# Substitutions in a minibinder against a Rothia DUF3263 domain-containing protein

The target is a DUF3263 domain-containing protein from Rothia.

Target sequence: MESEREPTGEVIDAMEQPLSDEDGFEEKTDETREPESDTPTSALTDIEAAIIGLEKRRWKYPGAKEQAIRQQLSLSPIAYYQLLNTMIDTPRVIAVEPALTRRLREHRDNG

Starting binder sequence: SEEEIEKELLRFIYEFLEEGKDMSKEELIKEFRLYVKYGIASTGDKEIVKLYYKMFEMLIKIIEEQ

Predicted complex (target, then binder):
């Protein structure tokens, strides 16, 4: 086995979220078009959005995700996964991330 | 090395057990199983999947010793 201390080898630079530089249209639509409403574009709470963000990352080692959970969200892993488990069954969250929540439910229920 | 990886897995396991010290063994195993399933969902690397399963087996052995 190789050393697990390759956190430097996973420089986020390679994943600078560049993929969606052409899909900016959707985000513009959400901001420019909407009523001055307070919530349609913010259907997720700050913590829910942060959890979704961490679920969209790829993690190289068991434990790395949990370290980020503690450092970035100040949550214990147990609390994090209890929230995630509830979120992927919540219609409001499913509406925001239908593919991600479906995949997570599949792993929870069948994996 | 494999020994270093196992040490890191044990460290995480003991941190997890400390967080869940007020939970029953059955609840703790249930929560850890969910953690493993969600962790596997967030990687595309079969070697990492093996580490998640190894870690779960290690947790079970530790709990059974208590």
């Amino acid at each position: 086995m190789e050393s697990e201390r390759e956190p430097t080898g996973e420089v986020i630079d390679a994943m600078e979220q560049p993929l969606s530089d052409e899909d900016g249209f959707e985000e513009k639509t959400d901001e420019t078009r909407e009523p001055e409403s307070d919530t349609p574009t913010s259907a997720l709470t700050d913590i829910e959005a942060a959890i979704i963000g961490l679920e969209k990352r790829r993690w190289k080692y068991p434990g790395a995700k949990e370290q980020a959970i503690r450092q970035q969200l100040s949550l214990s892993p147990i609390a994090y996964y209890q929230l995630l488990n509830t979120m992927i069954d919540t219609p409001r969250v499913i509406a925001v991330e239908p593919a991600l929540t479906r995949r997570l439910r599949e792993h929870r229920d069948n994996g | 090395s494999e020994e270093e990886i196992e040490k890191e897995l044990l460290r995480f396991i003991y941190e997890f057990l400390e967080e869940g010290k007020d939970m029953s063994k059955e609840e703790l195993i249930k929560e850890f199983r969910l953690y493993v399933k969600y962790g596997i969902a967030s990687t595309g690397d079969k070697e990492i999947v093996k580490l998640y399963y190894k870690m779960f087996e290690m947790l079970i052995k530790i709990i059974e010793e208590q």

All structures and binding effects described here are computed, and none is measured experimentally.

## Trial 1

The starting binder, serving as the first template, receives two substitutions: serine 1 to asparagine and glycine 20 to asparagine. Ser1 has no stable target contact, while Gly20, in helix 1, grazes target Ile78.

The pair is predicted to impair binding and is discarded. Asn1 remains unengaged and Asn20 rests against Ile78, so the contacts do not explain the decline.

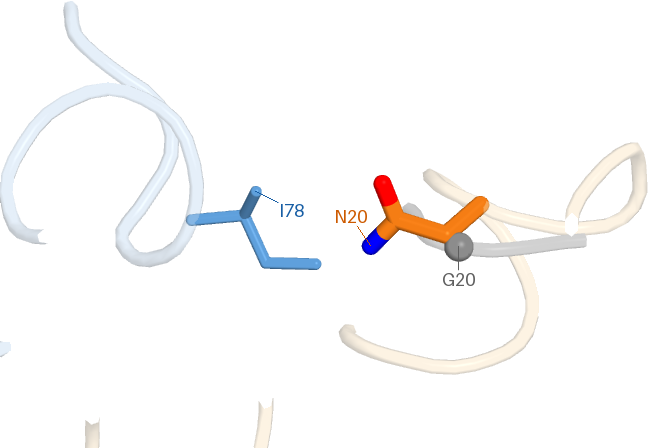
Glycine 20 to asparagine beside target Ile78, with the old side chain in gray, the new one in orange and the target in blue. Each close-up shows one of several predicted models, with close polar atoms joined by dashes; the discussion ignores those that don't recur across predictions.

## Trial 2

Helix 2 is changed from glutamate 31 to tryptophan and from leucine 34 to tyrosine. Glu31 only brushes target Ile78 and Gln82, and Leu34 lies against target Arg108.

Predicted affinity rises, and this variant becomes the template. Trp31 packs against target Gln82 and Asn85, while Tyr34 keeps the Arg108 contact. The broad rings plausibly cover more target surface, although neither can be credited alone.

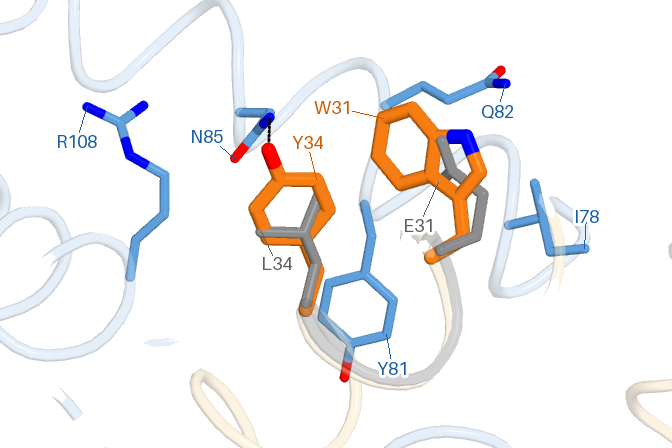
Glutamate 31 to tryptophan and leucine 34 to tyrosine, with target Ile78, Tyr81, Gln82, Asn85 and Arg108.

## Trial 3

Tyrosine 38 to alanine is combined with isoleucine 48 to valine. Tyr38, in helix 2, sits among target Tyr81, Leu84, Ile88, Leu104 and Arg108 and hydrogen-bonds to Asn85. Ile48, in helix 3, contacts target Lys60, Tyr61 and Pro62.

The combination is predicted to be strongly deleterious, and the template stands. The complex cannot be modelled reliably, leaving the new contacts unknown. Removing a ring from largely hydrophobic surroundings is a likely cost, but the valine may also contribute.

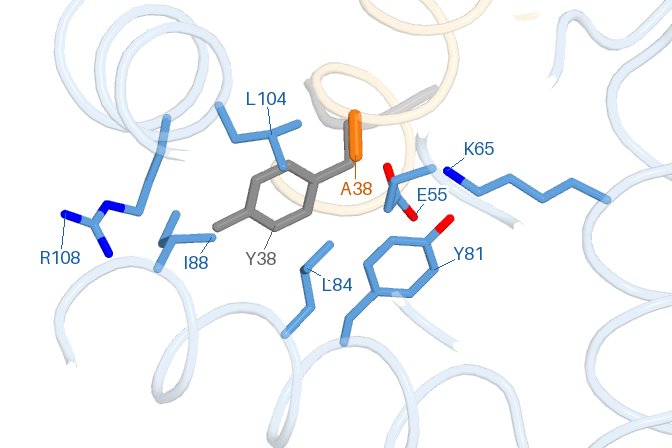
Tyrosine 38 to alanine, with target Tyr81, Leu84, Ile88, Leu104 and Arg108.

## Trial 4

A binder loop is changed from threonine 43 to glutamate. Thr43 makes marginal contact with target Arg58 and Trp59.

Predicted affinity falls, so threonine stays. Glu43 hydrogen-bonds to the Trp59 backbone, but binder Ser42 loses its own backbone bond to that residue. The exchange may be a poor one.

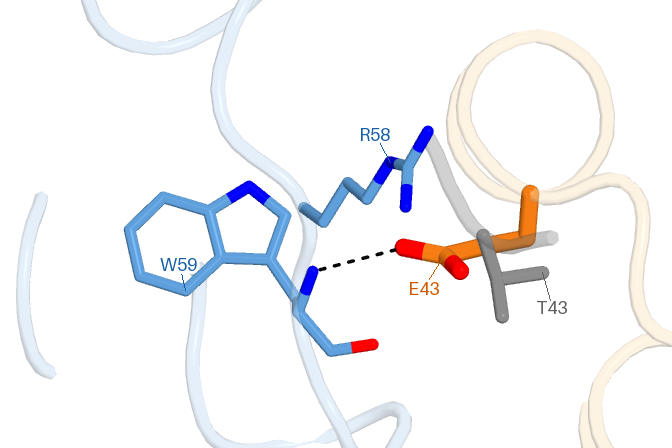
Threonine 43 to glutamate, with target Arg58 and Trp59.

## Trial 5

The substitutions are tryptophan 31 to asparagine and serine 42 to glutamine. Trp31 covers target Gln82 and Asn85. Ser42, at the end of helix 2, hydrogen-bonds to target Lys65 and pairs backbone to backbone with target Trp59.

Together they are predicted to impair binding, and neither is kept. Asn31 scarcely reaches target Ile78 and Gln82. Gln42 retains Lys65 but trades the Trp59 pairing for bonds to the backbone of target Leu54, Glu55 and Arg57. Either loss could be responsible.

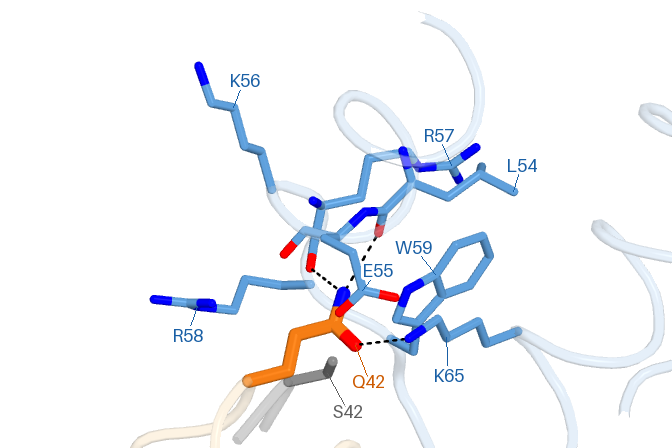
Serine 42 to glutamine, with target Leu54, Glu55, Arg57, Trp59 and Lys65.

## Trial 6

Phenylalanine 12 to isoleucine accompanies lysine 37 to serine. Phe12, in helix 1, lies on target Pro62 and Gly63. Lys37, in helix 2, contacts target His107, Arg108 and Gly111 and hydrogen-bonds to the Arg108 backbone.

Predicted affinity rises sharply, and both enter the template. The binder shifts, with Ile12 keeping the same partners and Ser37 nearly out of contact. Removing a positive charge beside Arg108 may help, as may a smaller residue at position 12, but the effects are not separated.

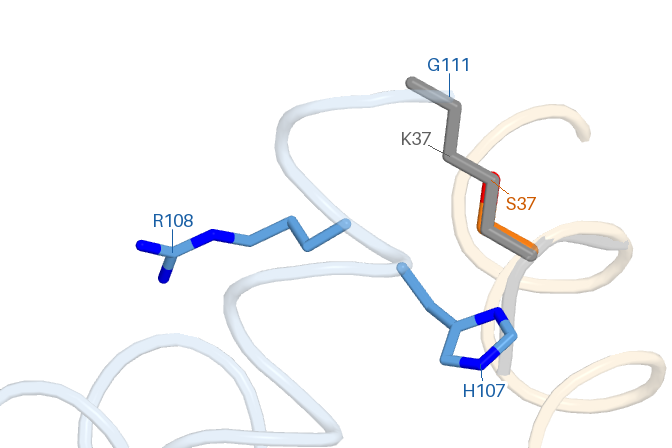
Lysine 37 to serine, with target His107, Arg108 and Gly111.

## Trial 7

Serine 42 to glutamine is now tested alone. In the template, Ser42 still bonds to target Lys65 and the Trp59 backbone.

The substitution is predicted to be deleterious and is dropped. Gln42 again bonds to Lys65 and the backbone of target Leu54, Glu55 and Arg57, but the Trp59 pairing disappears. The binder moves, and its Leu9 and Ile48 leave target Pro62. The extra hydrogen bonds apparently do not compensate.

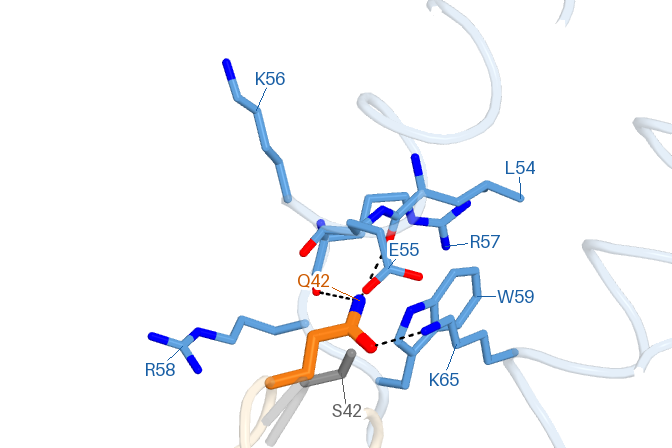
Serine 42 to glutamine, alongside target Leu54 through Trp59 and Lys65.

## Trial 8

Serine 42 to phenylalanine is paired with isoleucine 48 to lysine. Ser42 engages target Trp59 and Lys65, while Ile48 rests on target Lys60, Tyr61 and Pro62.

Predicted affinity falls steeply, leaving the template unchanged. In a shifted pose, Phe42 meets target Leu100, Arg103 and Leu104 and bonds through its backbone to Arg58. Lys48 bonds to the Trp59 backbone but lacks the isoleucine's packing. Both bulk at position 42 and a positive charge near Lys60 could be unfavorable.

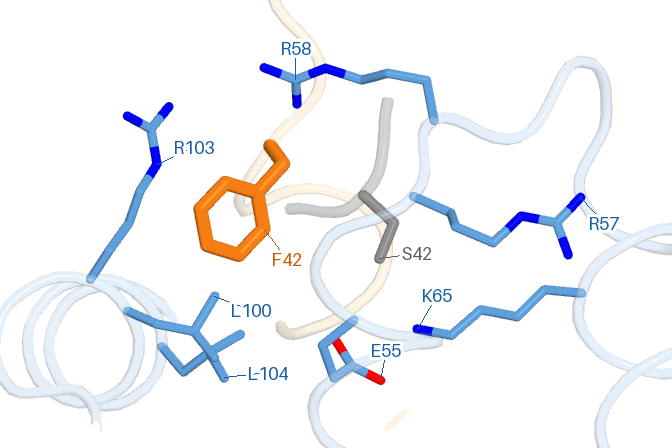
Serine 42 to phenylalanine, with target Arg58, Lys65, Leu100, Arg103 and Leu104.

## Trial 9

Helix 1 is changed from glutamate 15 to serine. Glu15 lies against target Arg70 and forms a salt bridge with it.

The change is predicted to improve binding and joins the template. Ser15 hydrogen-bonds to Arg70 as the binder repositions, its Ser42 gaining packing with target Lys65 and its Tyr35 leaving target Glu66. The benefit may come from the overall fit, since the local contacts do not account for it.

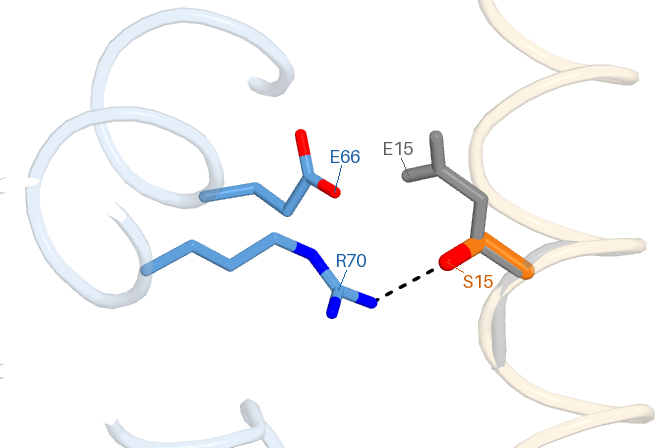
Glutamate 15 to serine near target Glu66 and Arg70, with the old binder superimposed on the new pose.

## Trial 10

This trial combines methionine 23 to glycine with alanine 41 to methionine. Met23, in a loop, touches target Ile78. Ala41, in helix 2, contacts target His107 and bonds through its backbone to target Arg103.

A large drop in affinity is predicted, and both are rejected. Gly23 has no lasting contact, while Met41 packs against target Arg103, Leu104 and His107 without the backbone bond. A looser loop or crowding at position 41 could explain the drop.

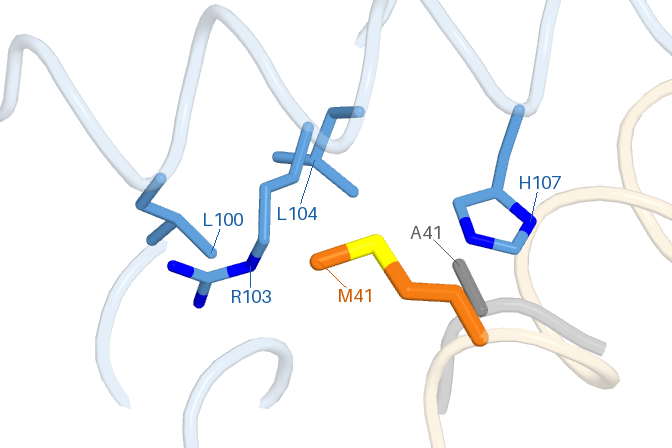
Alanine 41 to methionine, with target Leu100, Arg103, Leu104 and His107.

## Trial 11

Helix 1 receives arginine 11 to methionine and glutamate 19 to phenylalanine. Arg11 forms a salt bridge with target Glu66. Glu19 forms another with target Arg70 and touches Ser76.

The pair is predicted to impair binding severely and is not retained. Met11 disengages, and Phe19 lies against target Ser76 and Pro77. Losing both charge pairs probably outweighs the added packing.

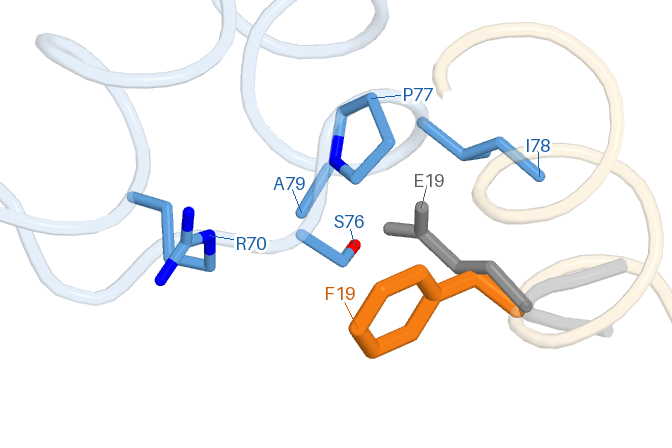
Glutamate 19 to phenylalanine, with target Arg70, Ser76 and Pro77.

## Trial 12

The single substitution is glutamate 19 to proline, at the position contacting target Arg70 and Ser76.

It is predicted to be highly deleterious, so the template is kept. Pro19 makes no persistent contact, and binder Ser15 also loses its bond to Arg70. The missing salt bridge is a likely cause, possibly compounded by proline's tendency to disrupt helices.

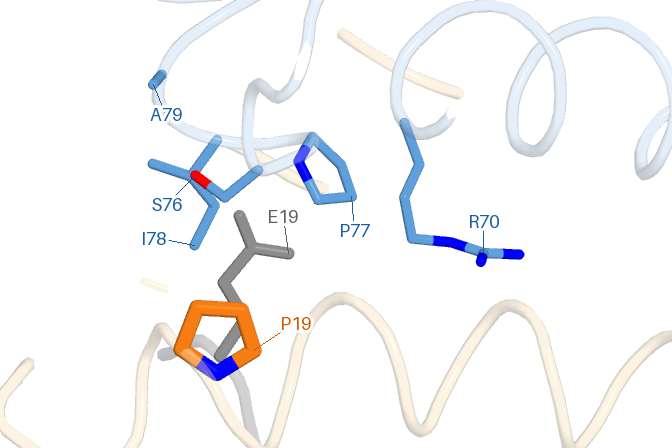
Glutamate 19 to proline, with target Arg70 and Ser76 through Ala79.

## Trial 13

Serine 42 to glutamine is combined with tyrosine 52 to leucine. Ser42 bonds to target Trp59 and Lys65, and Tyr52, in helix 3, rests on target Pro62.

Predicted affinity falls markedly, and neither is carried forward. Gln42 again exchanges the Trp59 backbone pairing for bonds to nearby target backbone. Leu52 still touches Pro62, but binder Ile48 no longer does. The glutamine probably contributes, as in trial 7, while the leucine's share is unresolved.

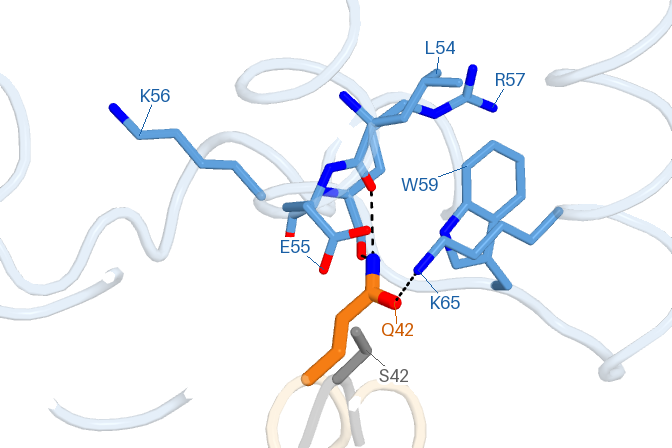
Serine 42 to glutamine, near target Leu54, Glu55, Arg57, Trp59 and Lys65.

## Trial 14

Arginine 33 to tryptophan is tested with isoleucine 48 to lysine. Arg33, in helix 2, has no regular target partner, whereas Ile48 contacts target Lys60 and Pro62.

These substitutions are predicted to impair binding and are discarded. Trp33 reaches target Gly111, but Lys48 leaves Pro62 and only skims Lys60. As in trial 8, lost hydrophobic packing is a plausible cost, though neither trial isolates the lysine.

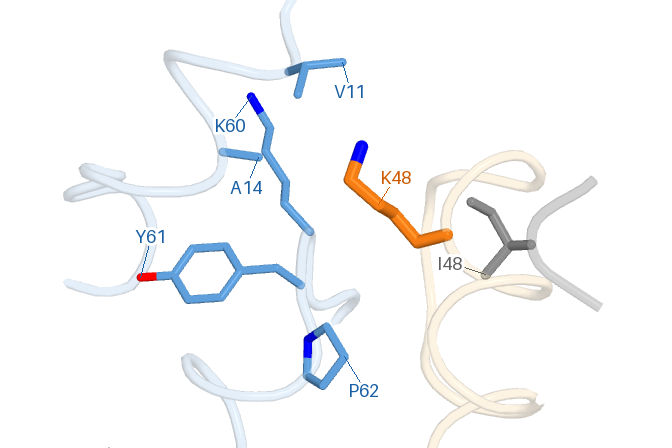
Isoleucine 48 to lysine, with target Lys60, Tyr61 and Pro62.

## Trial 15

The substitution is serine 42 to glycine. Ser42 pairs with the target Trp59 backbone, and both touches and hydrogen-bonds to target Lys65.

The effect is predicted to be about neutral, and the template keeps serine. Gly42 gives up Lys65 but preserves the Trp59 bond. This suggests that the backbone pairing, absent with glutamine and phenylalanine, matters more than the serine hydroxyl.

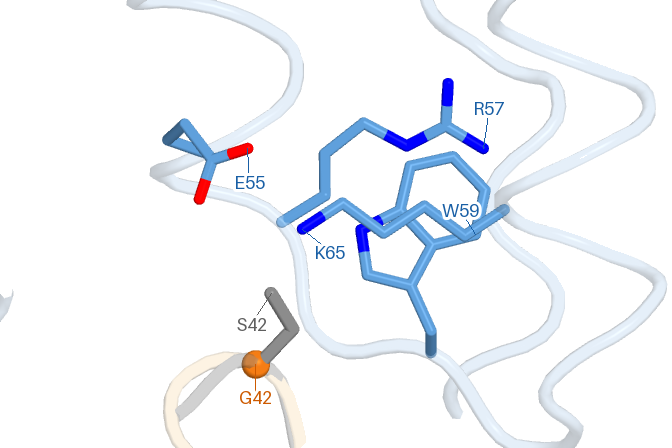
Serine 42 to glycine, with target Glu55, Arg57, Trp59 and Lys65.

## Trial 16

Helix 3 is changed from leucine 51 to tyrosine. Leu51 has only glancing contact with target Pro62.

Predicted affinity falls, and leucine is retained. Tyr51 engages Pro62 just as lightly, while binder Met55 now packs against it. These contacts offer no clear explanation.

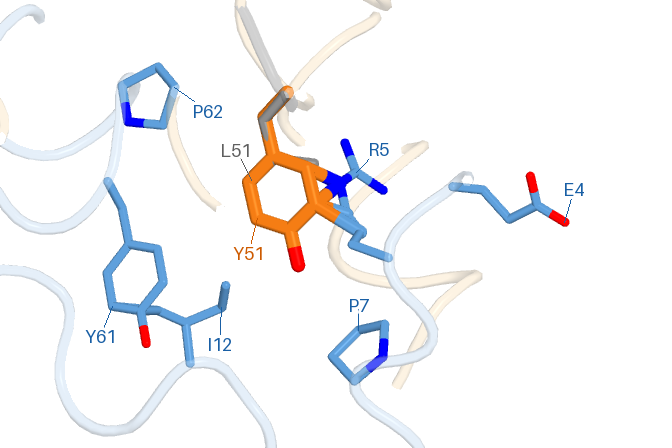
Leucine 51 to tyrosine near target Tyr61 and Pro62, with the old binder superimposed on the new pose.

## Trial 17

Glutamate 19 to aspartate shortens the side chain that forms a salt bridge with target Arg70 and touches Ser76.

The substitution is predicted to be beneficial and is adopted. Asp19 keeps both interactions, while binder Ile48 regains target Tyr61 and binder Ser15 loses its Arg70 bond. Unlike phenylalanine or proline, aspartate preserves the charge, and it may hold the salt bridge with less flexibility to give up than glutamate.

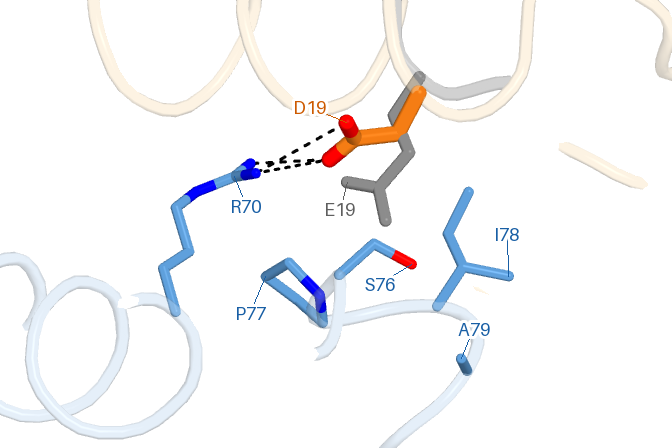
Glutamate 19 to aspartate, with target Arg70 and Ser76 through Ala79.

## Final design and interface requirements

The best design comes from trial 17, with a confidently modelled interface and much higher predicted affinity than the starting binder. It carries the new residues Ile12, Ser15, Asp19, Trp31, Tyr34 and Ser37.

Final binder sequence: SEEEIEKELLRIIYSFLEDGKDMSKEELIKWFRYYVSYGIASTGDKEIVKLYYKMFEMLIKIIEEQ

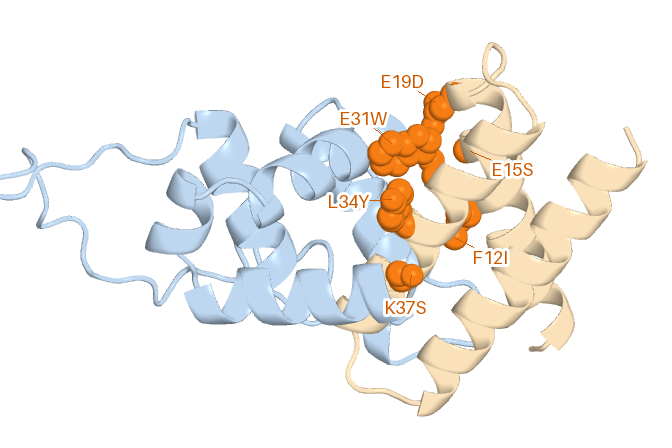
The final complex, with the target in pale blue, the binder in pale orange and side chains that differ from the start as orange spheres.

The predictions favor an aromatic face on binder helix 2. Tyr38 sits among target Tyr81, Leu84, Ile88, Leu104 and Arg108 and bonds to Asn85, supported by binder Trp31, Tyr34 and Tyr35. Hydrophobic packing extends to binder Ile12, Ile48 and Tyr52 around target Pro62, and to binder Phe16 and Met23 on target Ile78. On helix 1, the models favor complementary charges, with Arg11 facing target Glu66 and a short acid at position 19 facing target Arg70.

Small residues are favored at binder positions 15 and 42, the latter preserving backbone pairing with target Trp59, and possibly at 37 and 41. The predictions argue against large residues at 42, loss of the acid at 19, glutamate at 43 and tyrosine at 51. On the evidence of paired substitutions only, they also disfavor alanine at 38 and lysine at 48. Added contacts alone do not reliably raise predicted affinity, particularly when they displace an existing backbone hydrogen bond.